# Fitting a helical minibinder to V-type ATP synthase subunit F

Subunit F of the V-type ATP synthase from Chloroflexota poses a problem of mixed chemistry. Its site combines hydrophobic strands and helices with exposed backbone and charged side chains. A partner has to cover the greasy surface without stranding the polar groups.

Target sequence: MARITVITTSDLAPGFRLTGARVLVADDAARAERLLRQELEEGRPGIIALLEPFYHALPEDLLHRIQTEYEPLVMPLPDGLPGRGQIARRQRLAEMMRRVIGYSLTFRGEEA

Starting binder, 77 residues: STVAFVTIVIPLGPSVAQSPEREYNKRRLKLIIKKYATEEDIEIIKNSLKKLGEEDDSEDIRKMIKVLKEIIEEVES

Co-folded model of the target and the binder:
């Protein structure tokens, strides 16, 4: 029942689309904030995963709002995993996501 | 969808494990799992954490797995 929305950059968006998640693309904090505000106005139950640099760039009033309102639930999404350099960090996150997609698909096949 | 849910929840683990807001993030991730995870979602998350730990022995992955397991145990208790 929950809508799963991801607000992320253009370079990370394809990975999230493969999962079937609803992806909104922002390549700067101002656009990410506008998209978040639009989602909050709709007020649909679910989850918004907001890329962590955008989460921490939010105005204090909006940050307070999402921390006190529970529909939808907004969480900071890491923009990478620890690694040497920006490219390695993002690649490591993308690789983990691809592995989890594979585990999910294999799990269903094994249960059949 | 289950794939979308599982694939989003697992990367939220590092936010919980590594952030100065980790108590807040842990509480919210627990609410997400408690409110929205099906039994199948939880089983797939558990299997995924097992396989991730088998393939990557880094400290950050171990911490992520530990935190996610703790949250699931609290939800299931």

The structures here are computed, and every verdict on binding is a prediction drawn from them, not a measurement. Each variant is built on the incumbent, the best design so far, and compared with it. Mutations are always in the binder, and the residues they contact belong to the target.

## 1. S1G/E43R/L52F

Problem: Binder S1 grazes I4 and T19, E43 lies against F107, and L52 meets M96, R99 and Y103. What do glycine, arginine and phenylalanine do here?

Solution: The variant ranks lower. F52 adds V100, but R43 leaves F107, G1 has no steady partner, and binder V3 and A4 lose packing on T19. Those losses may outweigh the ring's extra reach.

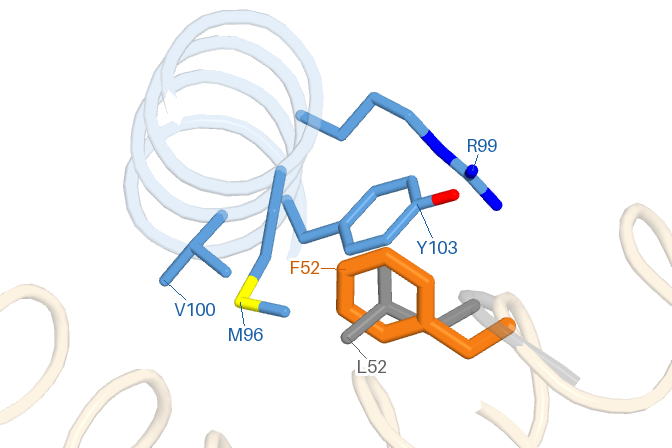
L52F beside target M96, R99, V100 and Y103, with the old side chain gray, the new one orange and target residues blue. These views use one predicted model apiece and draw its polar contacts as dashes; a bond that most other predictions lack is treated as absent in the text.

## 2. L12I/P14L/S48T

Problem: Binder L12 touches M75 and L77, P14 covers P78 and L81, and S48 meets Y103. How does this reshaping fare?

Solution: It is expected to enhance affinity and becomes the incumbent. I12 keeps only M75, L14 retains both partners, and T48 adds V100. Threonine's methyl may fill a gap, and replacing proline may steady the first helix, though neither effect is isolated.

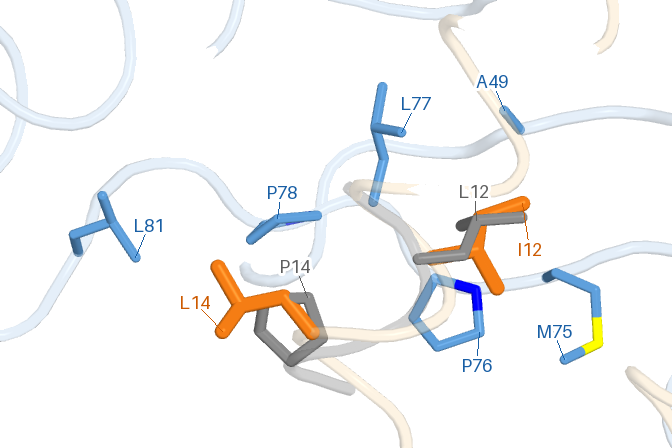
L12I and P14L with target M75, L77, P78 and L81.

## 3. P11L/E23P/N25Q

Problem: Binder P11 sits on L77, P78 and M97, E23 has no steady partner, and N25 brushes M75. What follows from changing all three?

Solution: This variant scores above the incumbent and replaces it. L11 extends to F16 and M96, while Q25 hydrogen-bonds to Y55 and rests on P76. P23 stays off the interface. Deeper hydrophobic packing and a longer polar reach are both plausible contributors.

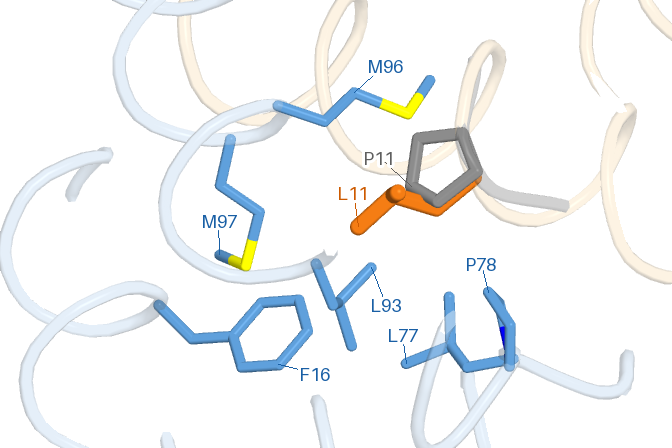
P11L among target F16, L77, P78, M96 and M97.

## 4. I12L/R22S/I61V

Problem: Binder I12 contacts M75, R22 has no lasting contact, and I61 skims R92 and M96. Does restoring leucine alongside two smaller residues matter?

Solution: The ranking holds level, so the incumbent stays. L12 regains L77, while S22 and V61 remain peripheral. Position 12 seems to accept either isomer.

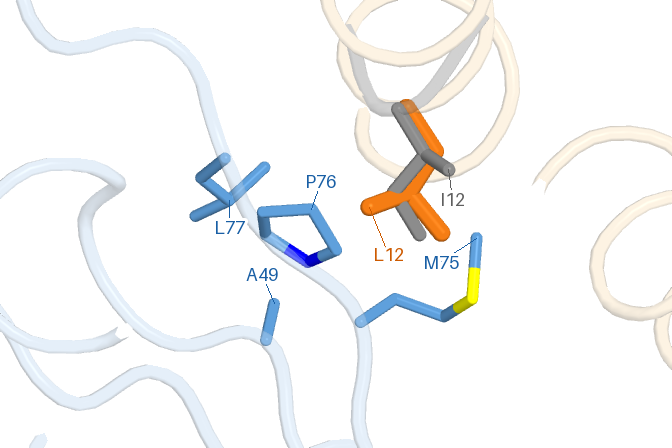
I12L near target M75 and L77.

## 5. I12W/R28E/D60Y

Problem: Binder I12 and R28 both touch M75, and R28 hydrogen-bonds to the backbone of I66 and E69. D60 lies on P82 and pairs with R92. What do two aromatics and a charge reversal bring?

Solution: They are expected to reduce affinity sharply and are discarded. E28 barely reaches Y70, Y60 trades the salt bridge for L81, and W12 still meets M75. Glutamate cannot donate hydrogen bonds to backbone carbonyls and may be repelled by them, though tryptophan's bulk could also contribute.

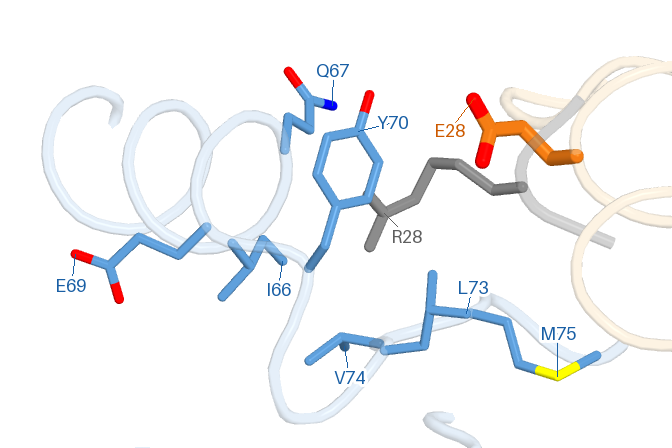
R28E facing target I66, E69, Y70 and M75.

## 6. F5W/E21R/D56E

Problem: Binder F5 covers I4 and I47, E21 grazes Q67, and D56 forms a salt bridge with R92. How do larger side chains fare?

Solution: They score below the incumbent. W5 and R21 find no new partners, E56 loses R92, and binder V3 slips off T19. The added size apparently buys nothing, but no single mutation can be blamed.

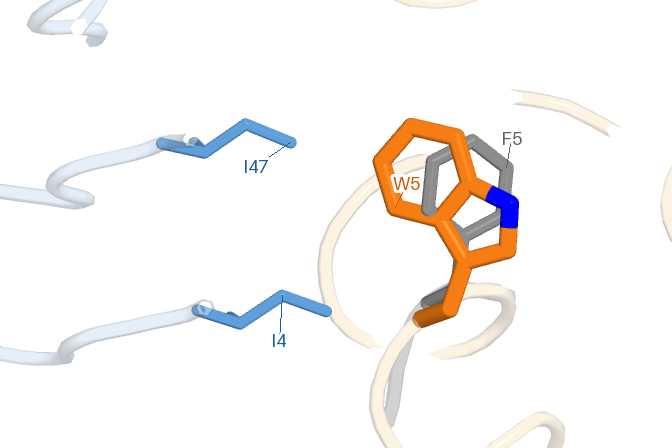
F5W against target I4 and I47.

## 7. S15R/R28K/I44E

Problem: Binder S15 bonds to E52 and touches P76, R28 holds the I66 and E69 backbone, and I44 lies on S104 and F107. What does this arrangement of charges do?

Solution: It is expected to hurt, despite new salt bridges from R15 to E52 and from E44 to R108. K28 bonds to the V74 backbone instead, E44 leaves F107, and binder Q25 loses Y55. Exposed ion pairs may not repay the contacts they displace.

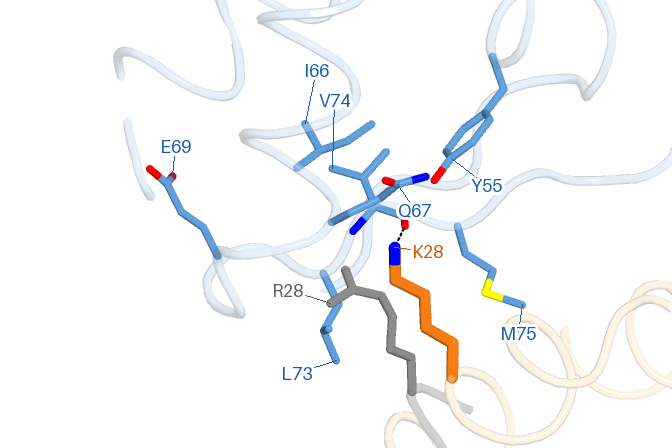
R28K with target I66, E69, V74 and M75.

## 8. V3I/I8L/Q25K

Problem: Binder V3 touches T19, I101 and L105, I8 meets V6, and Q25 engages Y55 and P76. What comes of two conservative swaps and a lysine?

Solution: Together they rank lower. I3 keeps the same partners, and L8 shifts to I47 and L77. K25 pairs with E52, while binder S15 loses E52 and P76. Lysine may be disrupting an existing polar network.

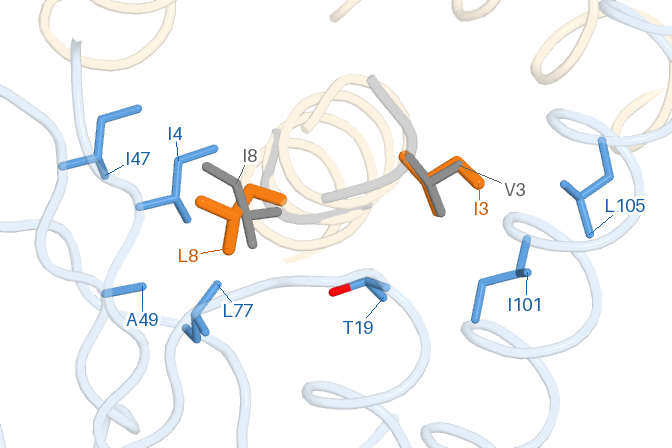
V3I and I8L with target T19, I47, L77, I101 and L105.

## 9. A4S/V6I/I61Q

Problem: Binder A4 touches T19 and A21 and forms a backbone hydrogen bond with T19. V6 skims V100 and S104, and I61 skims R92 and M96. Are these positions sensitive?

Solution: Predicted affinity is essentially unchanged, and the incumbent remains. S4 preserves alanine's contacts, as suits a bond made through the backbone. I6 and Q61 stay marginal.

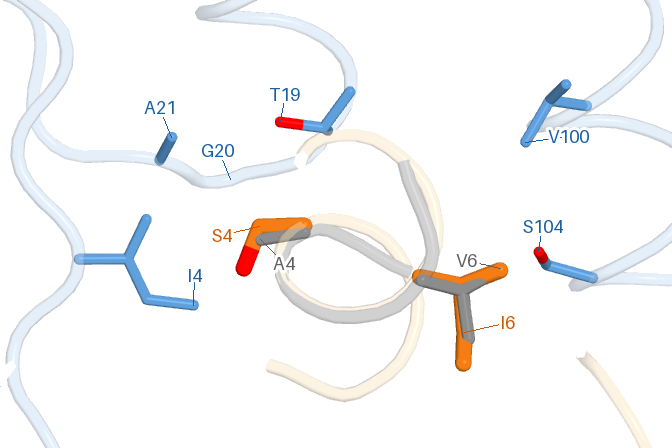
A4S and V6I near target T19, A21, V100 and S104.

## 10. V3Y/E55H

Problem: Binder V3 sits among T19, I101 and L105, while E55 pairs with R99 and bonds to Y103. What happens with a ring at each position?

Solution: The result is a tie, and neither is kept. Y3 moves to S104, L105 and R108, and H55 only brushes Y103. Either the salt bridge is worth little or the tyrosine compensates.

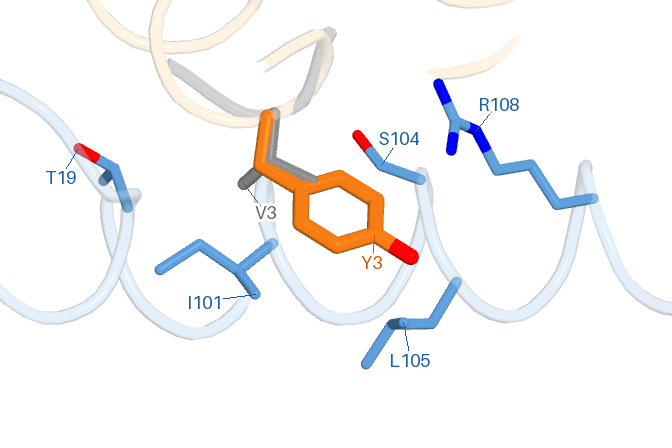
V3Y with target T19, I101, S104, L105 and R108.

## 11. E21S/Y24G/R28M

Problem: Binder E21 grazes Q67, Y24 packs against it and bonds to its backbone, and R28 holds the backbone nearby. How much do these polar contacts matter?

Solution: The variant ranks alongside the incumbent without displacing it. S21 and G24 have no steady partners, while M28 lies on Y70 and M75. Hydrophobic packing can apparently stand in for arginine's hydrogen bonds.

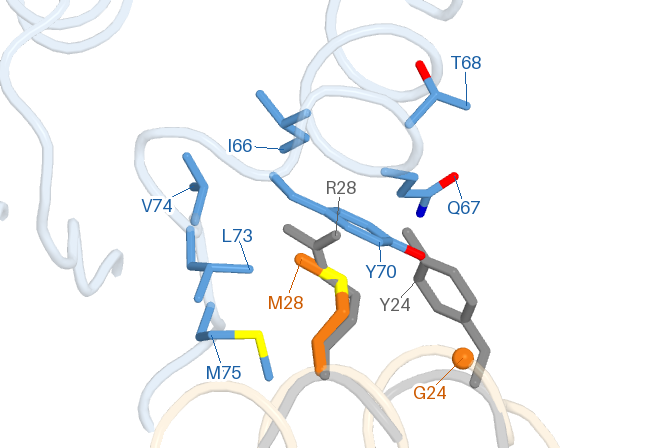
R28M and Y24G near target Q67, Y70 and M75.

## 12. F5A/I32M/D60Q

Problem: Binder F5 covers I4 and I47, I32 meets I47, L73 and M75, and D60 engages P82 and R92. What effect do these replacements have?

Solution: No clear change is predicted, and the incumbent stands. A5 barely reaches I4, M32 loses M75, and Q60 keeps only P82. Small gains elsewhere may offset this, but neither the ring nor the salt bridge looks essential.

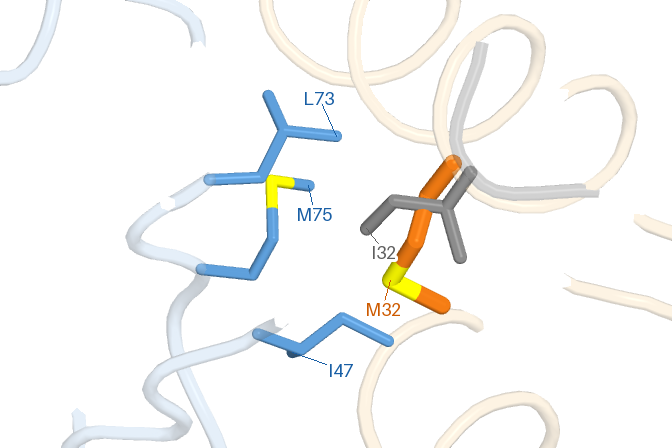
I32M beside target I47, L73 and M75.

## 13. Y24M/E40R

Problem: Binder Y24 contacts the side chain and backbone of Q67, and E40 forms a salt bridge with R108. How do methionine and a reversed charge compare?

Solution: The pair ranks higher and is carried forward. R40 bonds to the F107 backbone, and M24 still packs against Q67, which gains hydrogen bonds from binder E21 and R28. The benefit could come from either site.

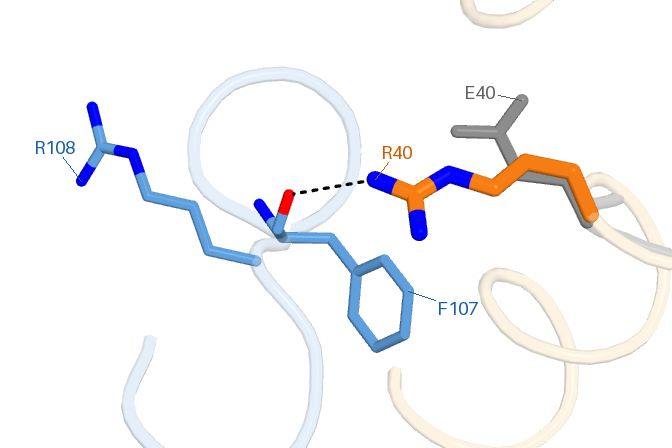
E40R beside target F107 and R108.

## 14. E55D/D56E

Problem: Binder E55 engages R99 and Y103, and D56 now pairs with R92 and R99. Does exchanging the acids matter?

Solution: It scores about the same and is not adopted. D55 keeps only Y103, but E56 holds both arginines, unlike in variant 6. Its reach evidently depends on its surroundings.

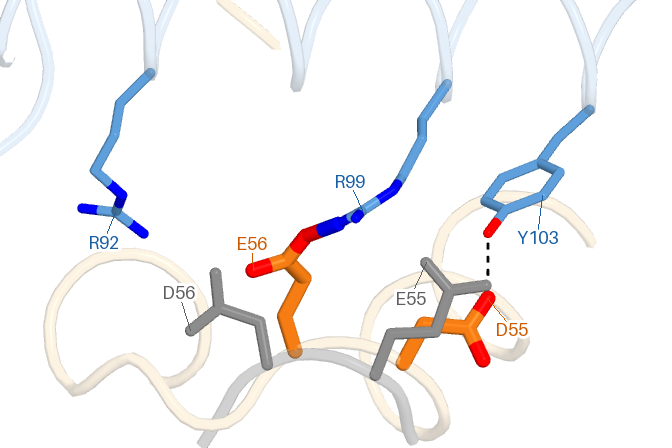
E55D and D56E with target R92, R99 and Y103.

## 15. A4L/I12V/L31I

Problem: Binder A4 meets T19 and A21, I12 touches M75, and L31 rests on Y70. What does reshuffling aliphatic side chains do?

Solution: The ranking barely moves, leaving the incumbent in place. V12 and I31 keep their partners. L4 gains I4 but loses the backbone bond to T19, possibly an even trade.

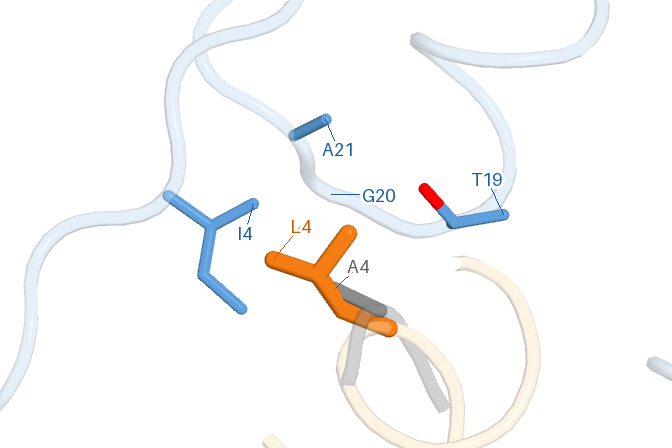
A4L near target I4, T19 and A21.

## 16. L14D/E21V

Problem: Binder L14 covers P78, L81 and M96, and E21 hydrogen-bonds to Q67. What if polar and nonpolar roles are exchanged?

Solution: The change is expected to reduce affinity and is dropped. D14 hardly touches the patch, V21 loses Q67, and binder D56 loses R92. A carboxylate is probably a poor match for that greasy surface, though V21 may share the cost.

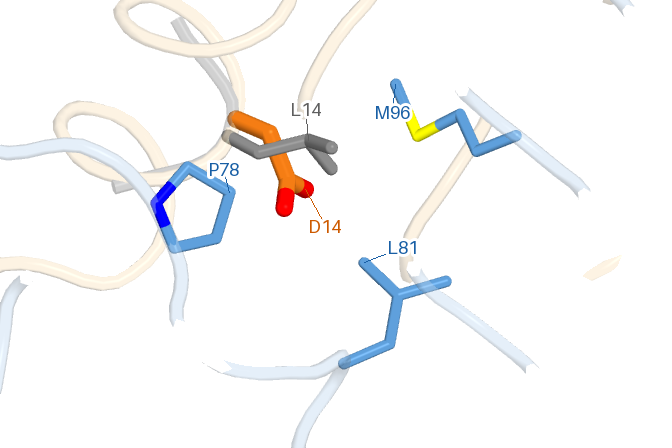
L14D facing target P78, L81 and M96.

## 17. I8V/M24E/L52I

Problem: Binder I8 touches I4 and I47, M24 meets Q67, and L52 lies on R99, V100 and Y103. How do two branched residues and an acid fare?

Solution: They score level with the incumbent, which stays. V8 keeps only I4, E24 leaves Q67, and I52 preserves leucine's contacts. Methionine's packing at position 24 thus seems dispensable.

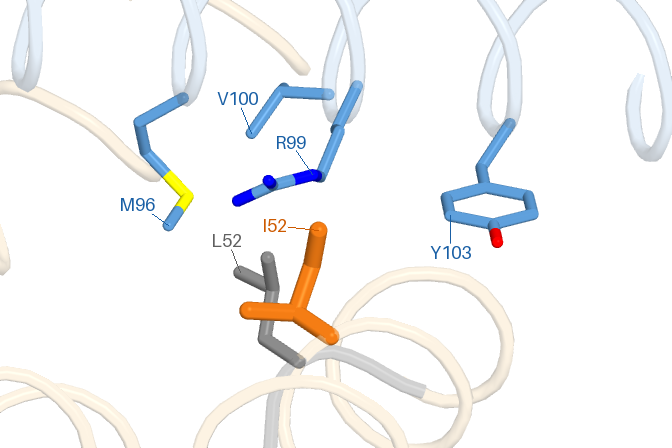
L52I with target R99, V100 and Y103.

## The resulting design

Variant 13 is the best overall. It carries P11L/L12I/P14L/E23P/Y24M/N25Q/E40R/S48T, ranks far above the start, and has a confidently predicted interface.

Final binder: STVAFVTIVILIGLSVAQSPERPMQKRRLKLIIKKYATERDIEIIKNTLKKLGEEDDSEDIRKMIKVLKEIIEEVES

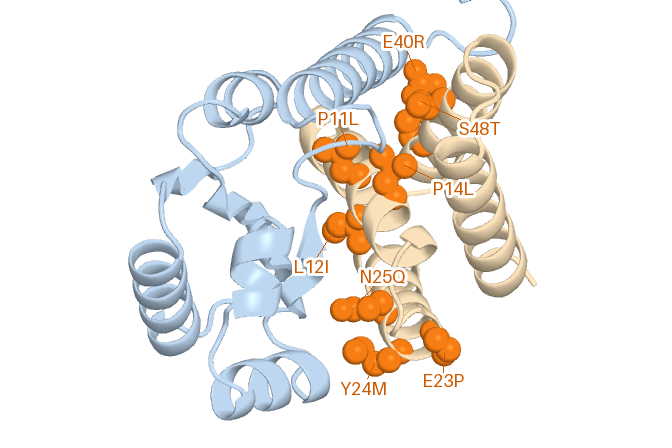
The final complex, with the target pale blue, the binder pale orange and side chains that differ from the start as orange spheres.

## What this target wants

The predictions favor a hydrophobic first helix. Leucine at binder position 11 fills the space among target F16, L77, P78, M96 and M97, and leucine at 14 covers P78 and L81. A modest aliphatic at 12 suits M75. Binder I32 and Y36 extend the packing around target I47, while I44, T48 and leucine or isoleucine at 52 follow the target surface from R99 to F107.

Around that core, the models favor well-placed hydrogen bonds: binder S15 to target E52, Q25 to Y55, and R40 to the F107 backbone. Position 28 suits arginine for the backbone from I66 to E69, or methionine for packing. An acid at 56 complements target R92 and R99.

Because mutations came in groups, the cautions are inferences. Avoid acids at binder positions 14 and 28, and be wary of large aromatics at 12, 52 and 60 or tryptophan at 5. New salt bridges that displace existing packing and hydrogen bonds are not predicted to pay off.